# Mutating a minibinder against 6-carboxy-5,6,7,8-tetrahydropterin synthase

The starting design is an 86-residue minibinder that rests its β-strands and neighbouring loops against strands and loops of bacterial 6-carboxy-5,6,7,8-tetrahydropterin synthase. All structures and binding changes described here are computed predictions, not measurements.

Target sequence: MYEVIITQPFVAAHRLKLYDGEWEPLHGHNWKVEVRLAGKDLDRIEVLIDFLEVKKELQAFLKEIDYTYLNENLKLEGRNPSAEVVAHWLFQNMKGKIQHPVARVTKVTVWETDDCAASYAEA

Starting design: GIQIFPATLILKDGKPAHLLIIINDDGNIFVLIKVGKGPLDEDNPDSLKGAKLVKFDNPEDLEKFKEKVAKAKNAEEVEKLIKEAQ

Here is the predicted structure of the unmutated complex.
């Protein structure tokens, strides 16, 4: 199984509604997104999928949330905008957009900081 | 902890530009900004609708941005300043 990995940053502010029903303070992050695609075969030039095409599609979806306040961003449909929610949203959009005979989106990881991330994955 | 405070700057055309300044624990600075209706209040979601986000790495760049906004003629010039800061 071959795997391709693309990363892209975005900037956004958010706040989460906590277990007691109260909101944490509004704050921002320099987020990083990692998208993984996998497949068993390479094409005639020994490539699984073109990095530039994957990157272009990821950048288009990130443009919808980049430099926004996620809690008021309609693309997240009013969900509590955790890293998990962002990862799931990006996964579904990338999966729906990438139509490739071999390669499939398998995982999206969203880093809030250098040491904290959440992922959404499907086999 | 995180520090959050509002500011309002008056444009040359007399309209207010409202800022919500957010300083993270690591010193990164995020600003929500909107011309017209305000003030911006993190506990009033309606006040944040239409606000744009900008980011600064240090207080000096934030102060330079605030000075430019205070000299802006109108909302259109503020939008240009926001895009330049993104």
């Amino acid at each position: 199984m071959y795997e391709v990995i693309i990363t892209q940053p975005f900037v956004a502010a958010h706040r989460l509604k906590l277990y007691d029903g109260e909101w944490e303070p509004l704050h921002g992050h320099n987020w990083k997104v990692e998208v993984r695609l996998a497949g068993k075969d390479l094409d005639r030039i020994e490539v699984l999928i073109d990095f530039l095409e994957v990157k272009k599609e990821l950048q288009a979806f990130l443009k919808e949330i980049d430099y926004t306040y996620l809690n008021e961003n309609l693309k997240l449909e009013g969900r509590n905008p955790s890293a998990e929610v962002v990862a799931h949203w990006l996964f579904q959009n990338m999966k729906g957009k990438i139509q490739h005979p071999v390669a499939r989106v398998t995982k999206v990881t969203v880093w809030e900081t250098d040491d904290c991330a959440a992922s959404y994955a499907e086999a | 902890g995180i520090q959050i405070f509002p500011a309002t700057l008056i444009l040359k055309d007399g309209k207010p530009a409202h800022l919500l300044i957010i300083i993270n624990d690591d010193g990164n600075i995020f600003v929500l900004i909107k011309v017209g209706k305000g003030p911006l209040d993190e506990d009033n979601p309606d006040s944040l609708k239409g606000a744009k986000l900008v980011k600064f790495d240090n207080p000096e760049d934030l102060e330079k941005f605030k000075e430019k906004v205070a000299k802006a003629k109108n909302a259109e010039e503020v939008e240009k300043l926001i895009k330049e800061a993104q």

On the target's strands, binder Phe30 and Leu53 meet around target Val11, while binder Asn24 hydrogen-bonds to the backbone of target Gly28. Binder Ile4, Ile22 and Leu32 gather around Leu26 in a target loop, and binder Glu42 and Asp43 form salt bridges with target Arg15. Each round mutates the running best, initially this design, and is compared with it.

## Round 1: N24T+L53T

Binder Asn24, in strand 2, bonds to the backbone of target Gly28, and binder Leu53, in strand 4, covers target Val11, Ala12, Ala13, Tyr67 and Thr68. With threonine at both positions, predicted binding is much weaker, and the pair is dropped. The variant cannot be placed reliably on the target. Threonine may be too short for either role, though the two effects cannot be separated.

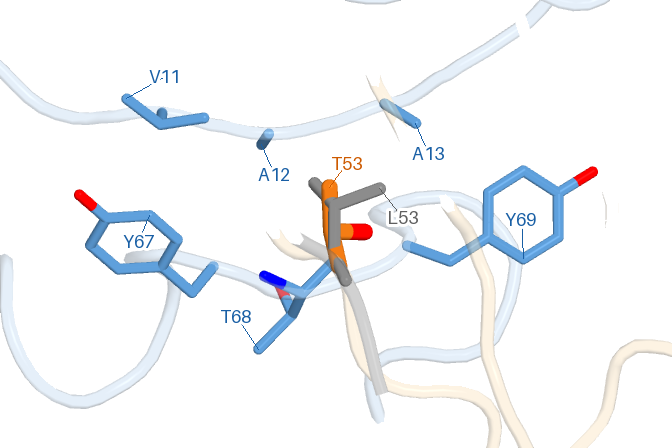
L53T beside target Val11, Ala12, Ala13 and Tyr67, with the old side chain in gray, the new one in orange and target residues in blue. Dashes in these pictures mark polar contacts in a single prediction; some don't hold up in repeat predictions, and the text doesn't count them.

## Round 2: E42Y+K49M

Binder Glu42, in a loop, pairs with target Arg15, lies against it and Leu26, and hydrogen-bonds to the Leu26 backbone. Binder Lys49, also in a loop, touches target Glu72. Changing them to tyrosine and methionine is expected to reduce affinity, so neither is kept.

Tyr42 retains the packing and its own backbone's bond to Arg15, but loses the salt bridge and the bond to Leu26. Binder Asp43 loses its salt bridge too, and Met49 only grazes Glu72. The missing charge pairing is a likely cause.

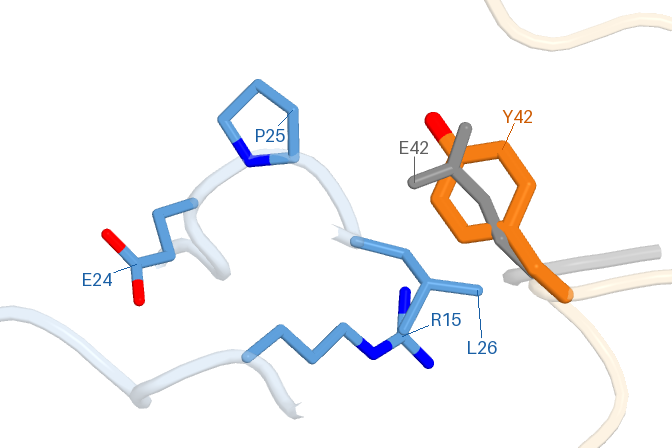
E42Y with target Arg15, Glu24, Pro25 and Leu26.

## Round 3: N28Q

Binder Asn28, in strand 3, just brushes target Asn30 and is lengthened to glutamine. Predicted binding is essentially unchanged, and the starting design stays. Gln28 hydrogen-bonds to Asn30 and binder Leu53 gains a backbone-to-backbone bond with target Tyr67, but binder Lys55 stops resting on Asn30. The gains and the loss may offset each other.

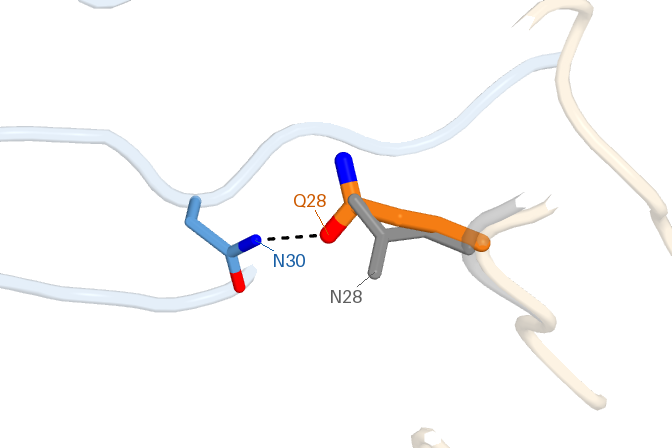
N28Q next to target Asn30.

## Round 4: F30L

The ring of binder Phe30, in strand 3, lies over target Val11, Gly28 and His29. Leucine in its place is predicted to destabilize the complex severely and is discarded. No dependable binding pose emerges. Glycine has no side chain and leaves the target's backbone exposed, a surface that a flat ring probably covers better than a smaller, branched group.

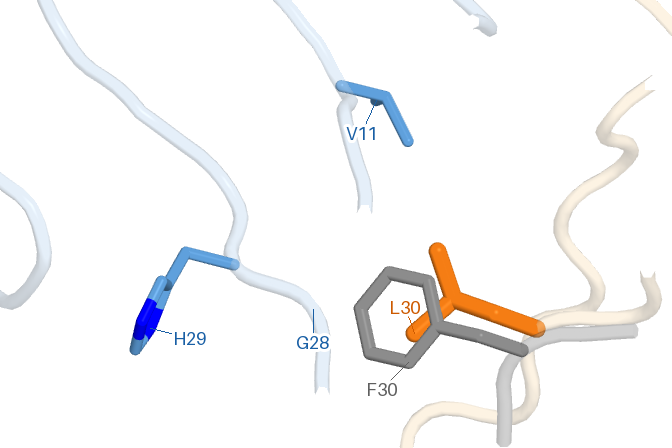
F30L with target Val11, Gly28 and His29.

## Round 5: N28A

Binder Asn28, with its faint contact to target Asn30, is shortened to alanine. Expected affinity stays about the same, and the mutation is not adopted. Ala28 has no consistent target contact, and binder Lys55 again comes away from Asn30. Since longer and shorter residues fare alike, this position seems to contribute little.

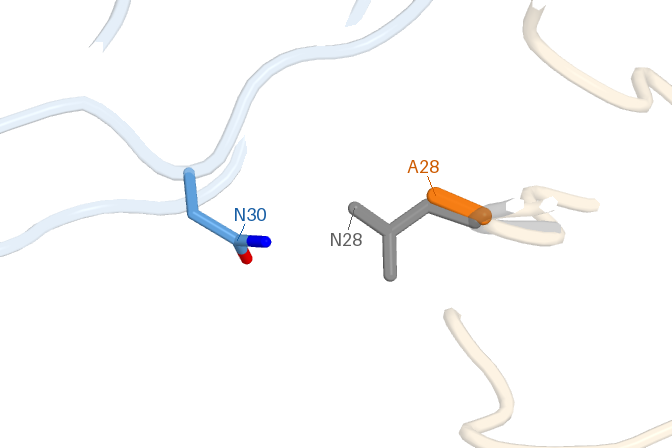
N28A next to target Asn30.

## Round 6: I2E+E42A

Binder Ile2, in the N-terminal loop against target Pro25 and His27, becomes glutamate, while binder Glu42, the partner of target Arg15 and Leu26, becomes alanine. The variant is expected to be a weaker binder and is set aside.

Glu2 still touches His27 and adds a hydrogen bond to it, but leaves Pro25. Ala42 keeps only its backbone bond to Arg15. The new bond probably cannot repay the lost salt bridge and packing, although either mutation could dominate.

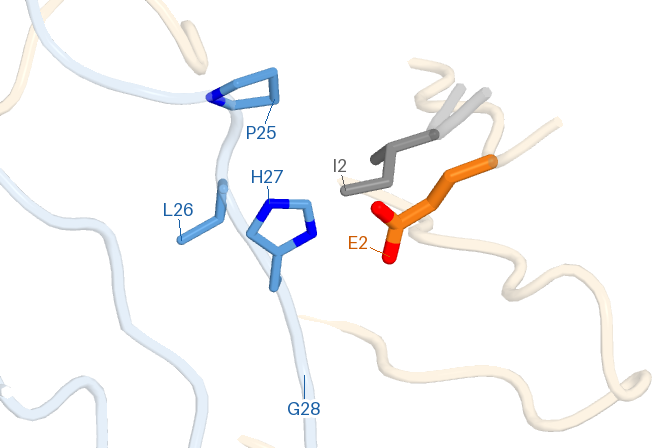
I2E with target Pro25, Leu26, His27 and Gly28.

## Round 7: L32K+E42N

Lysine replaces binder Leu32, which meets target Leu26 from strand 3, and asparagine replaces binder Glu42 beside target Arg15 and Leu26. Predicted binding is greatly reduced, so the starting design remains. The pose is too uncertain to read contacts from. Plausibly, a charge suits the nonpolar cluster poorly and a neutral amide cannot stand in for an acid, but neither change is tested alone.

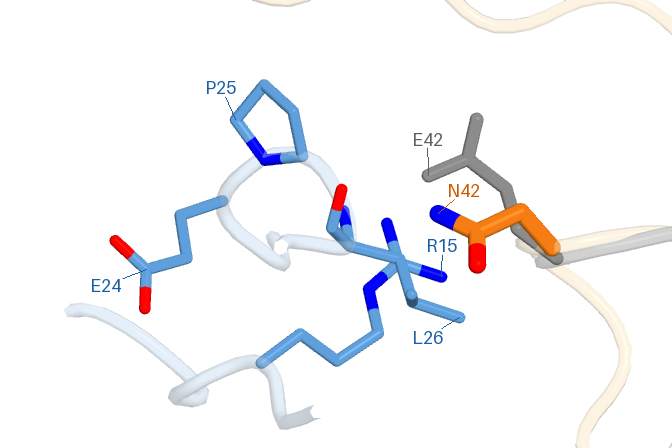
E42N, overlaid on the earlier design's pose, with target Arg15, Glu24, Pro25 and Leu26.

## Round 8: L20N+E42D

Binder Leu20, in strand 2, skims target Leu26 and becomes asparagine. Binder Glu42, which spans target Arg15 and the Leu26 backbone, becomes aspartate. The pair is expected to reduce affinity sharply and is rejected. No convincing arrangement of the complex is found. Aspartate keeps the charge but may lack the reach, or a polar residue at position 20 may disturb the binder's own packing.

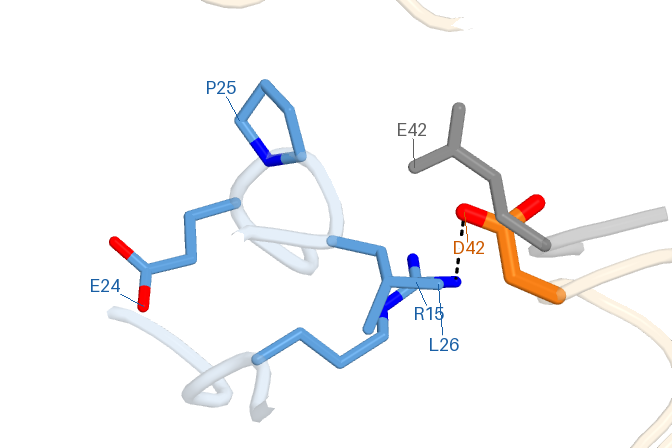
E42D with target Arg15, Glu24, Pro25 and Leu26.

## Round 9: F30S

Serine takes the place of binder Phe30 over target Val11, Gly28 and His29. Predicted binding is far weaker, and phenylalanine stays. The binder has no well-defined position on the target. A small polar side chain presumably leaves bare the surface that the ring covers, in line with the result for leucine.

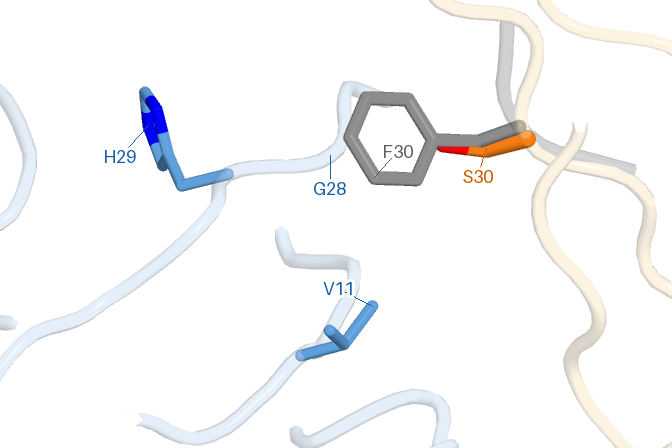
F30S with target Val11, Gly28 and His29.

## Round 10: L53K

Binder Leu53, nestled among target Val11, Ala12, Ala13, Tyr67 and Thr68, becomes lysine. This is predicted to destabilize the complex greatly and is not carried forward. The variant yields no trustworthy pose. The patch is largely nonpolar, so lysine would probably have to shed water without finding a compensating charge.

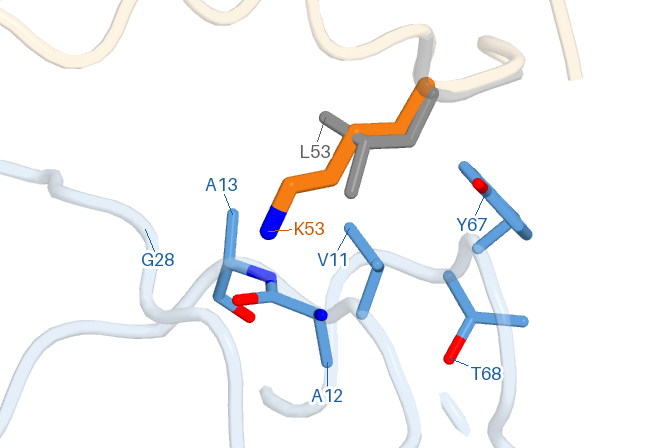
L53K, overlaid on the earlier design's pose, with target Val11, Ala12, Ala13, Tyr67 and Thr68.

## Round 11: K55S+E84A

Binder Lys55, in strand 4 against target Val11 and Asn30, becomes serine. Binder Glu84, in helix 2 with no lasting target contact, becomes alanine. Predicted binding is improved, and this variant becomes the running best.

Ser55 only brushes target Val11, Asn30 and Tyr67, and Ala84 stays off the interface, so new contacts do not explain the gain. Removing a long, charged chain beside Val11 may help, as may alanine's preference for helices.

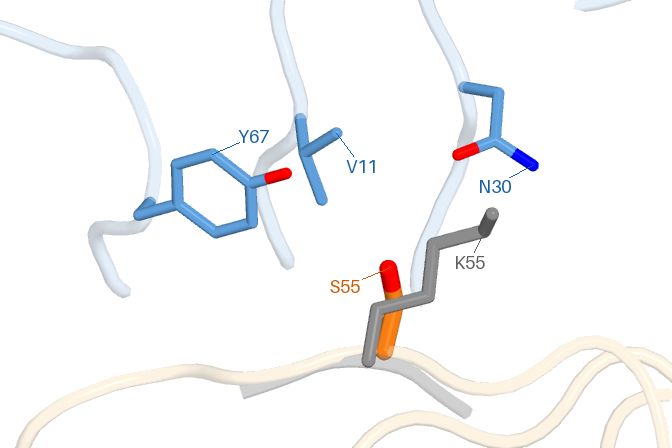
K55S with target Val11, Asn30 and Tyr67.

## Round 12: I2V+L53N

Binder Ile2, on target Pro25 and His27, is trimmed to valine. Binder Leu53, now against target Val11, Ala12, Ala13 and Tyr67, becomes asparagine. The result is expected to be a much weaker binder and is dropped. Its placement on the target is unresolved. Given L53K, a polar residue at position 53 is the likelier cause, though valine may add to the loss.

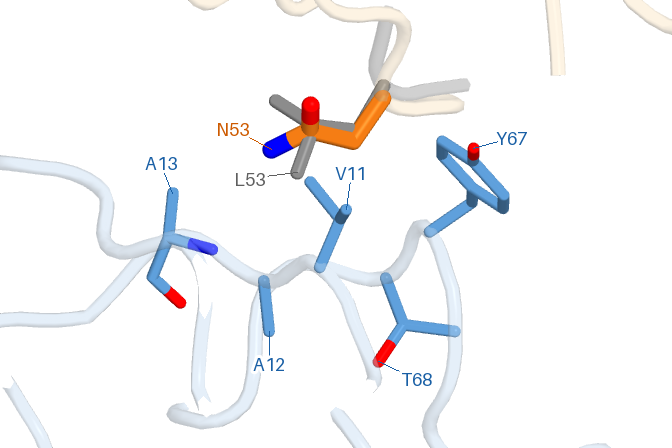
L53N with target Val11, Ala12, Ala13, Tyr67 and Thr68.

## Round 13: I22V

Binder Ile22, in strand 2, presses against target Leu26 and is shortened by a methyl group to valine. The mutation is expected to enhance affinity and joins the running best.

Val22 touches both Leu26 and His27 of the target. Binder Ile4 also reaches target Pro25, and binder Leu32 regains its contact with Leu26. The smaller side chain may let this target loop settle more snugly onto the binder's strands.

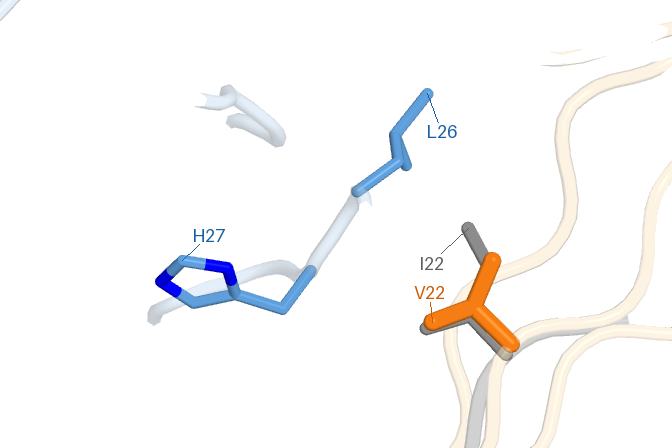
I22V with target Leu26 and His27.

## Round 14: L32N

Binder Leu32 now touches target Leu26 and Tyr69. With asparagine here, predicted binding is drastically reduced, so leucine is retained. No reliable bound structure is obtained. Asparagine is close to leucine in size, which suggests that nonpolar character matters at this position, a reading that also fits the earlier variant containing lysine.

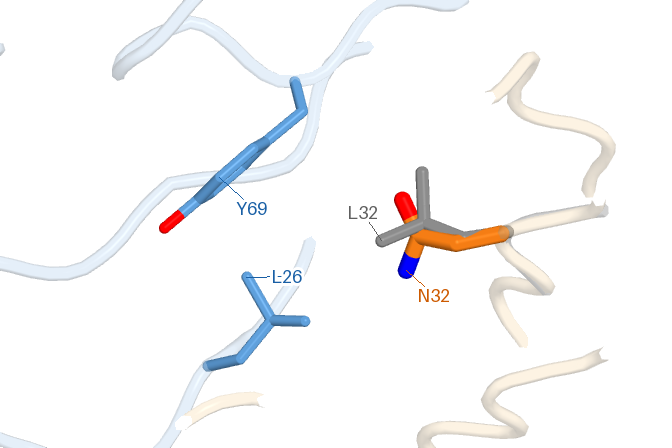
L32N with target Leu26 and Tyr69.

## Round 15: I2L+Q86I

Binder Ile2, on target Pro25 and His27, becomes leucine, and the binder's C-terminal Gln86, on target Tyr67, becomes isoleucine. Predicted binding is weaker, and the running best stands. Both new residues touch the same partners as before, so the contacts neither explain the loss nor show which mutation causes it.

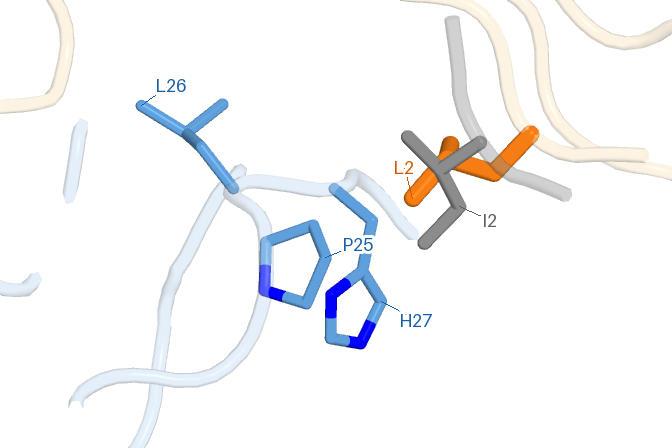
I2L with target Pro25, Leu26 and His27.

## Round 16: A51V+L81V

Binder Ala51, in a loop, and Leu81, in helix 2, have no persistent contact with the target. Changing both to valine is predicted to stabilize the complex, and both enter the running best.

Val51 lightly touches target Tyr69 and Val81 remains off the interface. Meanwhile, binder Ile4 loses target Pro25 and binder Val22 loses target His27. These contacts do not account for the gain, which may come from a small adjustment within the binder.

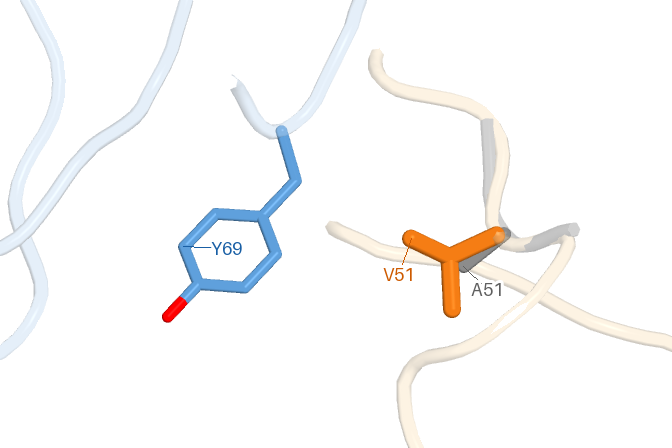
A51V next to target Tyr69.

## Round 17: E42Y+K49Y

Tyrosine replaces both binder Glu42, still engaged with target Arg15 and Leu26, and binder Lys49, which now only grazes target Glu72. The variant is expected to be a far weaker binder and is not kept.

Tyr42 holds Arg15 through packing and its backbone bond, but loses the salt bridge and its contacts with Leu26. Tyr49 remains marginal to Glu72, and binder Val51 settles onto target Tyr69. As in round 2, losing the acid is the likely cause, although position 49 changes both times.

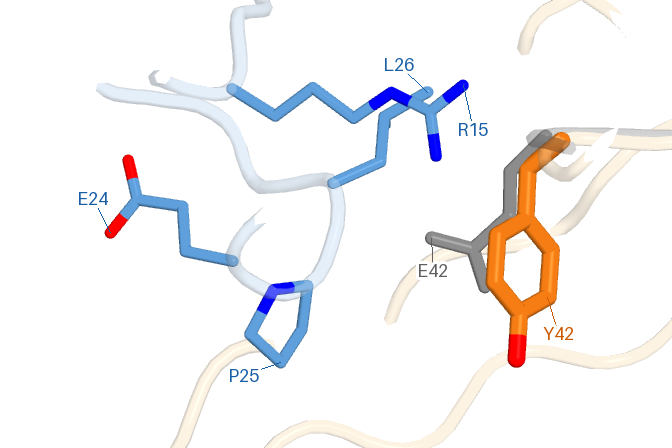
E42Y with target Arg15, Glu24, Pro25 and Leu26.

## Round 18: F30I

Binder Phe30, still covering target Val11, Gly28 and His29, becomes isoleucine. This is expected to reduce affinity greatly, and the running best is unchanged.

Ile30 reaches only Gly28. Binder Leu53 picks up target Tyr69 but loses Val11 and the backbone-to-backbone bond it has by now formed with Tyr67. The ring therefore seems both to cover its own patch and to help seat Leu53.

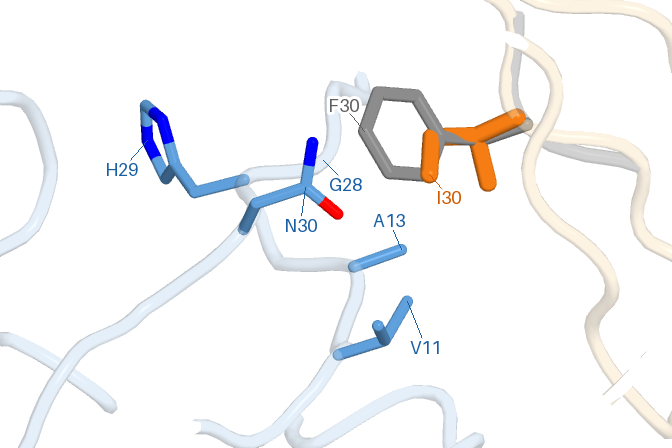
F30I with target Val11, Ala13, Gly28, His29 and Asn30.

## The final design: I22V+A51V+K55S+L81V+E84A

The best design overall is the one from round 16. Its predicted binding is much stronger than that of the starting design, and its interface is modelled with confidence.

Final sequence: GIQIFPATLILKDGKPAHLLIVINDDGNIFVLIKVGKGPLDEDNPDSLKGVKLVSFDNPEDLEKFKEKVAKAKNAEEVEKVIKAAQ

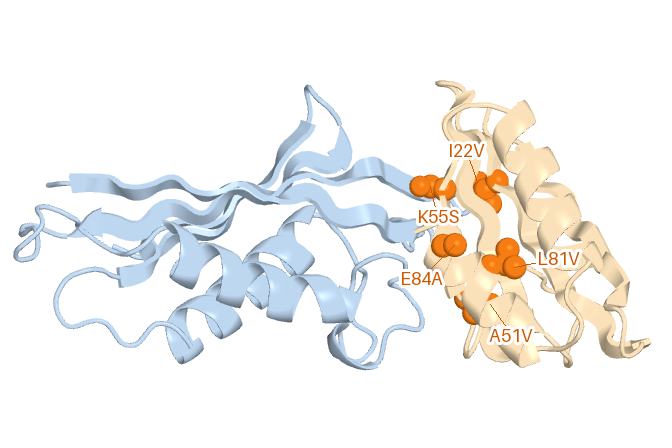
The whole final complex, with the target in pale blue, the binder in pale orange and side chains that differ from the start as orange spheres.

## What this target wants from a binder

The predictions favor a nonpolar centre built on binder Phe30, Leu53 and Leu32. Position 30 does best with its aromatic ring over target Val11, Gly28 and His29, where leucine, isoleucine and serine all fall far short. Position 53 favors leucine against target Val11 to Ala13, Tyr67 and Thr68, and position 32 favors leucine against target Leu26 and Tyr69. Polar or charged residues are best avoided at both. Binder Ile4 and Val22 complete the cluster around target Leu26, with valine preferred to isoleucine at position 22.

Around this centre, the predictions favor glutamate at binder position 42, which joins Asp43 in pairing with target Arg15 and also bonds to the target's Leu26 backbone. They likewise favor keeping binder Ile2 on target Pro25 and His27, and binder Asn24 on the backbone of target Gly28. The evidence for positions 2, 24 and 42 is less direct, since each changes only alongside another mutation.

Binder position 28 tolerates a longer or shorter side chain, and an added hydrogen bond there brings no net predicted benefit. The predicted gains come from modest changes beside or away from the main contacts, with the aromatic ring, the central leucines and the acidic loop left intact.